# Fitting a minibinder to NifW

On the surface of NifW, the nitrogenase-stabilizing protein of *Azotobacter vinelandii*, helices and loops form a hydrophobic patch bordered by charged residues. A 73-residue minibinder covers this patch with its fourth helix.

Target sequence: TVQPFSPDSDLTLDEAMDELVSAEDFLEFFGVPFDQDVVHVNRLHIMQRYHDYLSKAGDLDEHDDQARYAVFQKLLARAYLDFVESDALTEKVFKVFRMHEPQKTFVSIDQLLS

Starting binder: SLRAEMEALANDKDRAEKEGLSPADEGDLRTIREVLRILREGIENAKTMEELEDAVERALVAMIKNVIRKMKQ

Structure prediction before any mutation:
């Protein structure tokens, strides 16, 4: 089981990510709650969407690993939620990551996605 | 289709190498080579659709890690 990234880790974020090899590894590492059946059916679509969102976000003006982790976490949660049909699970993920809050960051991501 | 996407990546790699300018990041070329290796091996060796999907997933993971690496200034 993949452990979430810890601020107490001796590893950089990039080093900690070296061992991730699957959609589940990423979701576990970034602490995104998920339904295994959704992932089993949609894993390629989720990872493709995540790659697209990361690519559109472009260079981050952010060097702190915890801040980078939070951005990558939010984009992964968004990619996963694009393939969830249940409103209840969607609300659980939104509550954890506060993705409905209007912020400059969310506006920038939306602009880049166009 | 998968074969069409692989051809596009191979063409992008060949173009970048021939134009005399490396991509701005050698990591991009390294990633394209790795992705093509993963996909070619998957197509040649997979006996089930699940095994082919595993290869595609590994290729996507490689691409994701490259984008994340590039987002670090």
């Amino acid at each position: 089981t993949v452990q979430p990234f810890s601020p107490d880790s001796d590893l950089t974020l990039d080093e900690a990510m070296d061992e991730l090899v699957s959609a589940e590894d990423f979701l576990e590492f970034f602490g995104v709650p998920f339904d295994q059946d959704v992932v089993h059916v949609n894993r390629l679509h989720i990872m493709q969407r995540y790659h697209d969102y990361l690519s559109k976000a472009g260079d981050l003006d952010e060097h702190d690993d915890q801040a980078r982790y939070a951005v990558f976490q939010k984009l992964l949660a968004r990619a996963y939620l694009d393939f969830v049909e249940s409103d209840a699970l969607t609300e659980k993920v939104f509550k954890v990551f506060r993705m409905h809050e209007p912020q400059k960051t969310f506006v920038s991501i939306d602009q880049l996605l166009s | 289709s998968l074969r069409a996407e692989m051809e596009a990546l191979a063409n992008d790699k060949d173009r970048a190498e021939k134009e005399g300018l490396s991509p701005a990041d050698e990591g991009d070329l390294r990633t394209i080579r790795e992705v093509l290796r993963i996909l070619r091996e998957g197509i040649e060796n997979a006996k089930t659709m699940e095994e082919l999907e595993d290869a595609v997933e590994r290729a996507l993971v490689a691409m994701i890690k490259n984008v994340i690496r590039k987002m670090k200034q």

All structures here are predictions, and the changes in binding are computed from them rather than measured. Each trial edits the working design, the best binder so far, and is compared with it. Edited residues always belong to the binder, and the residues they touch belong to NifW.

## Trial 1: R58->M, V67->S, M71->H

In the starting binder, R58 grazes V21, V67 rests on H51 and L54, and M71 lies against the target's L54, L60 and F72. With all three replaced, the modelled interaction is about the same. S67 hydrogen-bonds to H51 and H71 to R68, perhaps making up for reduced hydrophobic contact.

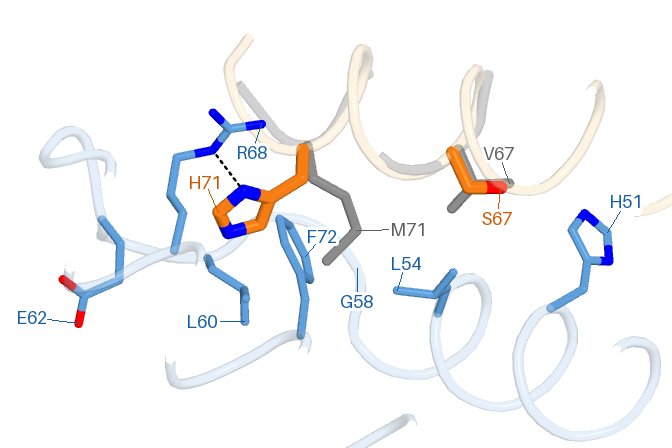
M71->H and V67->S near target H51, L54, R68 and F72, with old side chains gray, new ones orange and target residues blue. Only one of the repeated predictions is pictured each time, with dashes for its possible hydrogen bonds; the text counts only contacts that most of the models share.

## Trial 2: E53->D, I68->F, Q73->H

E53 pairs with R43 and touches L44, I68 meets M17, L54 and F72, and the terminal Q73 brushes D59. The edits leave the modelled interaction essentially level. In a shifted pose, F68 adds F26 and Y50, and H73 engages the loop around D59. Those gains may cancel the shorter D53's loss of its salt bridge.

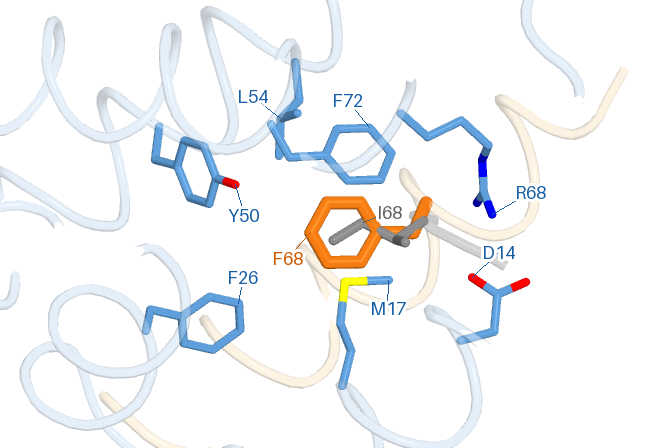
I68->F among target M17, F26, Y50, L54 and F72.

## Trial 3: L60->V, V67->T, M71->F

Binder L60 spans L44, M47 and Q48, while V67 and M71 share L54 farther along. The modelled interaction gets weaker. The pose moves, T67 hydrogen-bonds to H51 and F71 reaches A57 and G58, but V60 keeps only M47. Valine may be too short for this spot.

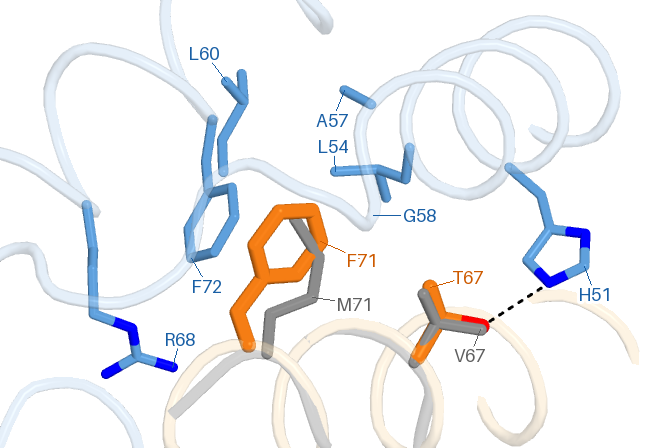
M71->F and V67->T near target H51, L54, A57 and F72, with the old binder laid onto the new pose.

## Trial 4: I64->T, V67->K, I68->M

I64 sits centrally against F26, M47, Y50 and H51, and both V67 and I68 touch L54. Little changes in the modelled interaction. T64 loses H51 and K67 turns to S55, while flexible M68 adds F26, F30 and Y50, so gains and losses may balance.

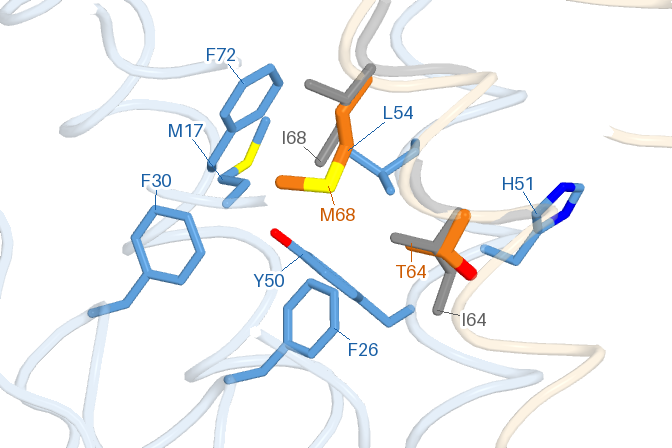
I68->M and I64->T beside target F26, F30, Y50 and H51.

## Trial 5: V35->L, E50->D, L60->F

V35, in helix 3, has no lasting target contact, E50 skims R43, and binder L60 covers L44, M47 and Q48. The modelled interaction becomes far weaker. F60 loses L44, and neither L35 nor D50 engages NifW. These modest differences do not explain so large a drop.

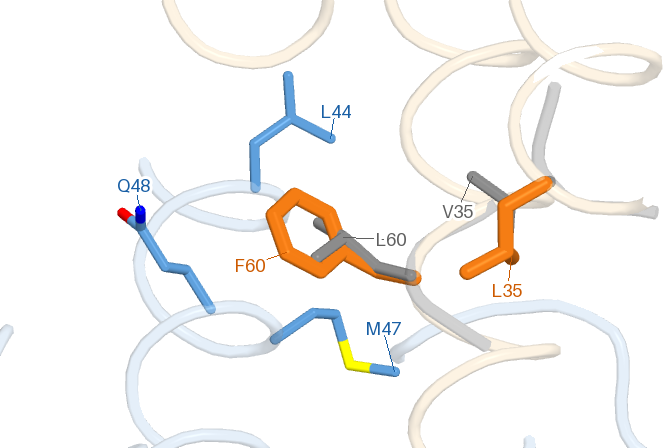
L60->F and V35->L, shown with target L44, M47 and Q48.

## Trial 6: E19->F, E26->P, K72->M

Binder E19 and E26, in helices 2 and 3, have no regular partners. K72 forms a salt bridge with target D14 but lies against the positive R68. The modelled interaction gets stronger, and all three edits enter the working design.

M72 nestles against D14, R68 and F72, and its backbone hydrogen-bonds to R68. Relief of charge repulsion is a plausible cause, although F19 and P26 could contribute without steady contacts.

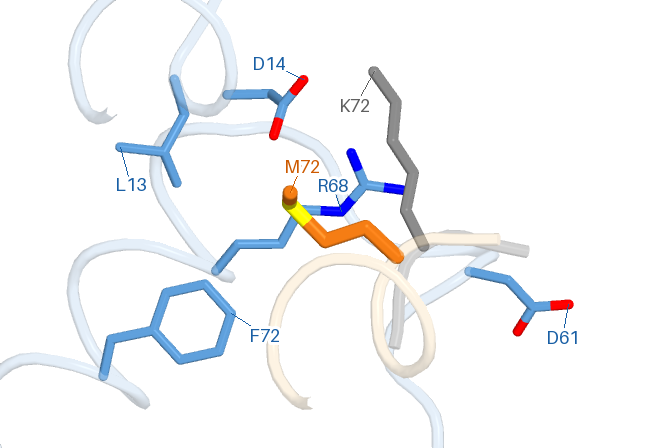
K72->M beside target D14, R68 and F72.

## Trial 7: K18->R, F19->E, V67->A

K18 and F19 sit off the interface, whereas V67 touches H51 and L54. The modelled interaction holds roughly steady. The new helix 2 residues stay unengaged, and A67 hardly reaches either of valine's partners, suggesting that those contacts matter little.

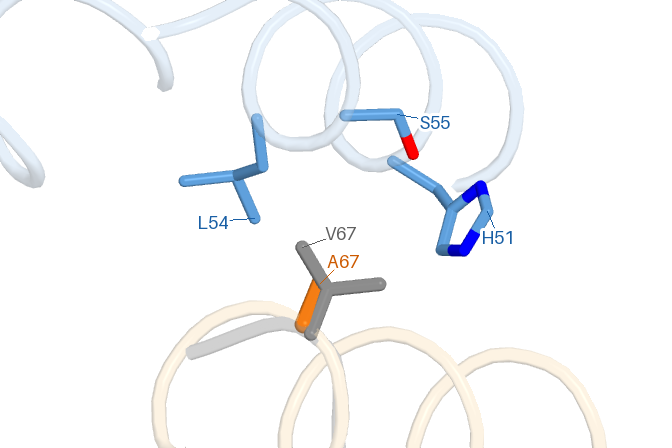
V67->A near target H51, L54 and S55.

## Trial 8: E5->M, F19->E, L60->F

Neither F19 nor helix 1's E5 consistently meets the target, and binder L60 still lies across L44, M47 and Q48. The result is a comparable modelled interaction. F60 again loses L44, but M5 picks up L44 and H45. That may compensate, and could be why phenylalanine is tolerated here in contrast to trial 5.

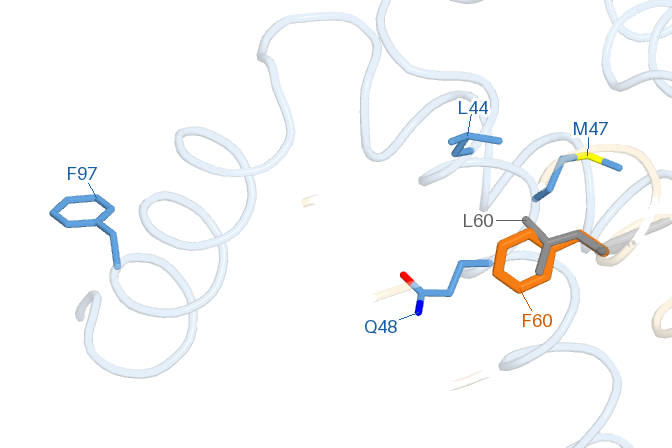
L60->F with target L44, M47, Q48 and F97.

## Trial 9: E5->F, L36->D, V67->R

E5 and helix 3's L36 lack steady partners, while V67 leans on H51 and L54. This combination strengthens the modelled interaction and becomes the working design.

F5 covers L44, H45 and Q48, and the binder's F19 now meets Q48 and H51. R67 lies along L54 and S55, while D36 stays off the interface. The gain probably comes from aromatic rings extending the interface beyond helix 4, though no edit is isolated.

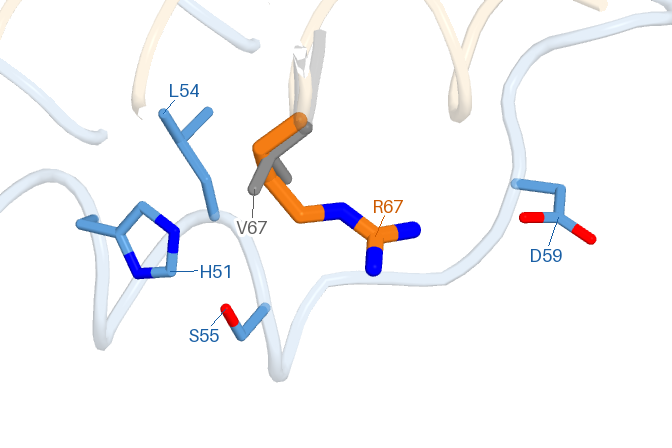
V67->R near target H51, L54, S55 and D59.

## Trial 10: F5->H, E53->M, R67->L

F5 covers the patch around L44, E53 pairs with R43, and R67 touches L54 and S55. Replacing them weakens the modelled interaction. M53 meets L44 and L67 adds H51, but H5 makes no lasting contact, and R43 loses its salt bridges to binder positions 53 and 54. Either loss could be responsible.

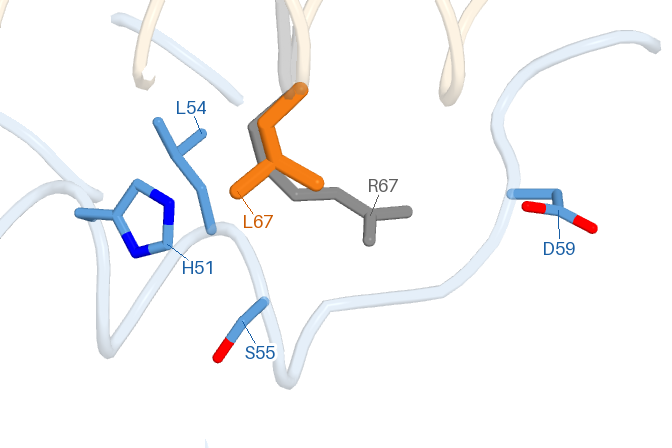
R67->L beside target H51, L54 and S55.

## Trial 11: E53->Y, L60->Q, R69->H

E53 pairs with R43, binder L60 contacts L44 and M47, and R69 forms salt bridges with target D14 and D18. The modelled interaction comes out weaker. Y53 rests on L44, Q60 hydrogen-bonds to the L44 backbone, and H69 hydrogen-bonds to D14. These probably fail to repay the lost salt bridges and the cost of a polar amide on a hydrophobic surface.

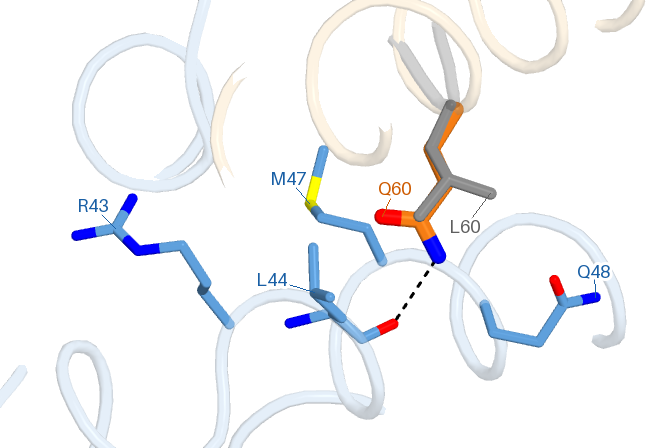
L60->Q among target R43, L44, M47 and Q48.

## Trial 12: F5->I, V56->W, R58->V

F5 and V56 both touch L44, and R58 only brushes V21. There is no appreciable change in the modelled interaction. V58 remains marginal, I5 switches to I109 and L113 near the target's C-terminus, and W56 keeps L44 while adding I109 and L112. One set of hydrophobic contacts seems to replace another.

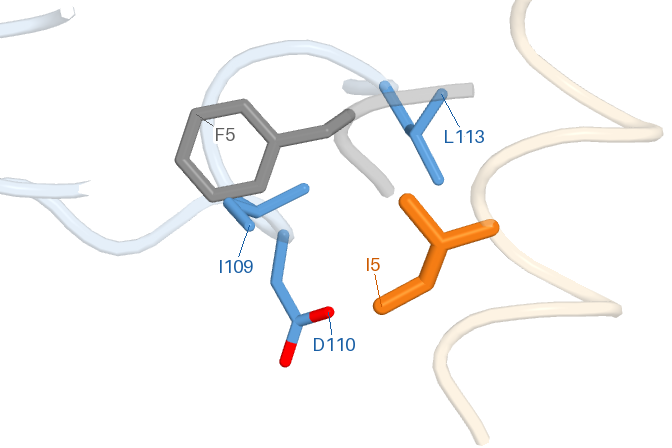
F5->I near target I109, D110 and L113, with the old binder laid onto the new pose.

## Trial 13: V56->I, V61->W, M72->W

V56 meets L44, V61 fits against V21, S22 and F26, and M72 against target D14, R68 and F72. The modelled interaction weakens sharply. I56 keeps L44 and both tryptophans reach additional residues, but binder F19 loses Q48 and H51. The bulky rings may disturb how the rest of the binder sits.

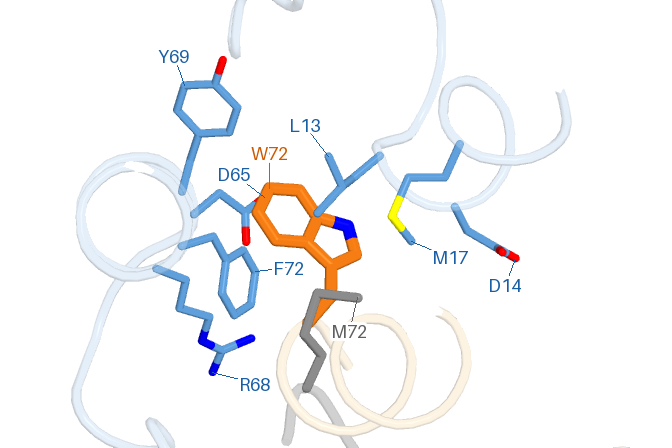
M72->W among target L13, D65, R68, Y69 and F72.

## Trial 14: D14->G, F19->Y, I68->M

The binder's own D14, in helix 2, has no steady partner. F19 touches Q48 and H51, and I68 touches M17, L54 and F72. The modelled interaction gets slightly stronger, so these edits join the working design.

G14 stays unengaged, Y19 adds a hydrogen bond to Q48, and M68 again extends to F26, F30 and Y50. Either addition could supply the small gain.

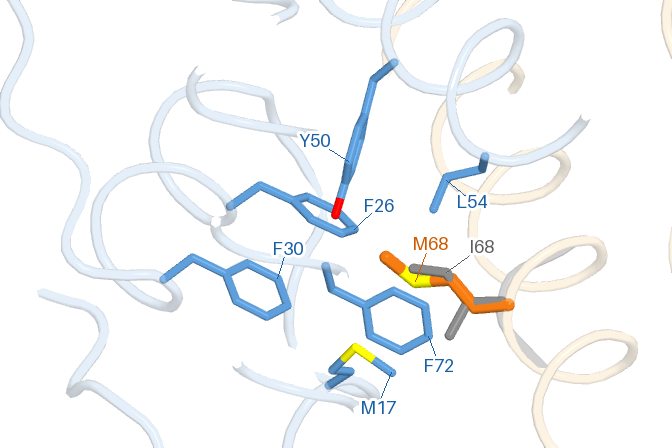
I68->M among target M17, F26, F30, Y50, L54 and F72.

## Trial 15: K65->N, R67->F, M68->W

K65 hydrogen-bonds to the backbone of M17, D18 and L20, R67 touches L54, and M68 fills the aromatic pocket. A much weaker modelled interaction results. F67 adds S55, but N65 loses the hydrogen bonds, W68 leaves F26, F30, Y50 and L54, and the pose shifts. Asparagine is probably too short and tryptophan too large.

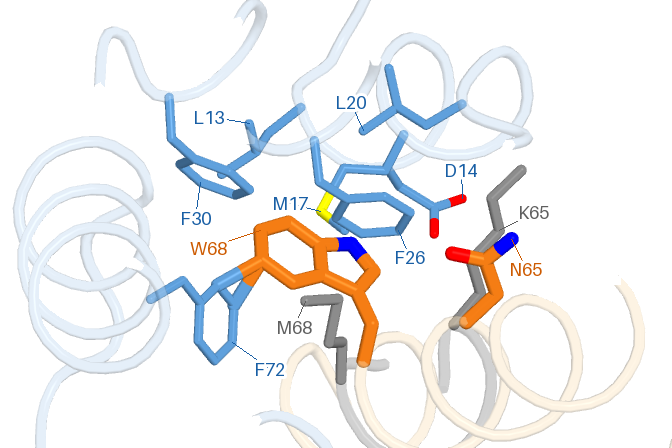
M68->W and K65->N near target M17, L20, F26, F30 and F72.

## Trial 16: K18->D, I64->F, M68->V

K18 now touches Q48, while I64 and M68 share F26 and Y50 at the center of the site. The modelled interaction is far weaker. Binder D18 disengages, F64 adds L54, V68 loses F26, F30 and Y50, and binder F5 slips off L44 and H45. The original I68 managed with the same partners as V68, so crowding at 64 or the charge reversal at 18 may also matter.

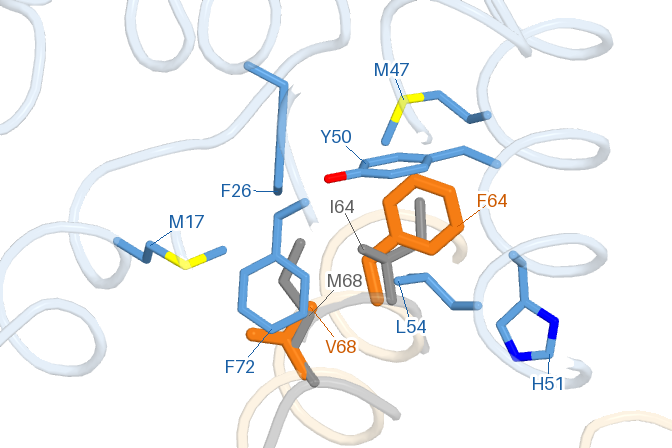
I64->F and M68->V beside target M17, F26, M47, Y50 and L54.

## What NifW wants from a binder

The best design overall is the one from trial 14, whose modelled interaction is far stronger than the starting binder's, with a confidently predicted interface. It carries E5->F, D14->G, E19->Y, E26->P, L36->D, V67->R, I68->M and K72->M.

Final binder: SLRAFMEALANDKGRAEKYGLSPADPGDLRTIREVDRILREGIENAKTMEELEDAVERALVAMIKNRMRKMMQ

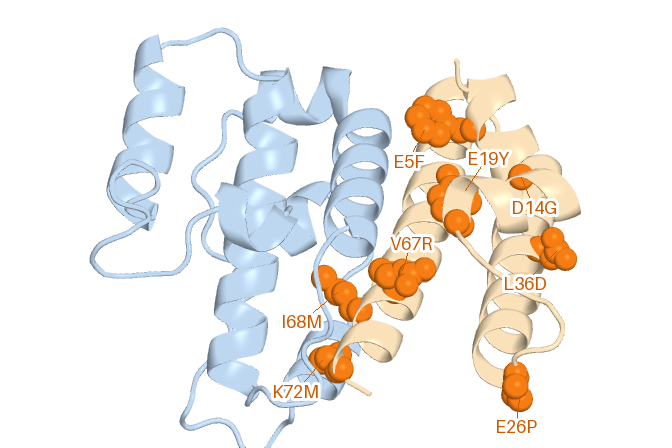
The final complex, with NifW pale blue, the binder pale orange and side chains that differ from the start as orange spheres.

The predictions favor moderately sized hydrophobic side chains along binder helix 4: L60, V61 and I64, with flexible methionine at 68 for the aromatic pocket and at 72 beside target R68. Around these they favor acids at 53, 54 and 57 facing target R43, a lysine at 65 long enough to reach the target backbone, and arginine at 69 facing target D14. Aromatic residues at binder positions 5 and 19 broaden the interface along the target helix bearing L44, Q48 and H51, while position 67 accepts varied side chains.

Because the edits come in groups, the cautions are inferences. The predictions disfavor tryptophan at 61, 68 or 72, phenylalanine at 64, a short residue at 65, and a smaller or polar one at 60. They also count against giving up several salt bridges at once, or adding bulk that pulls the binder's other helices off their contacts.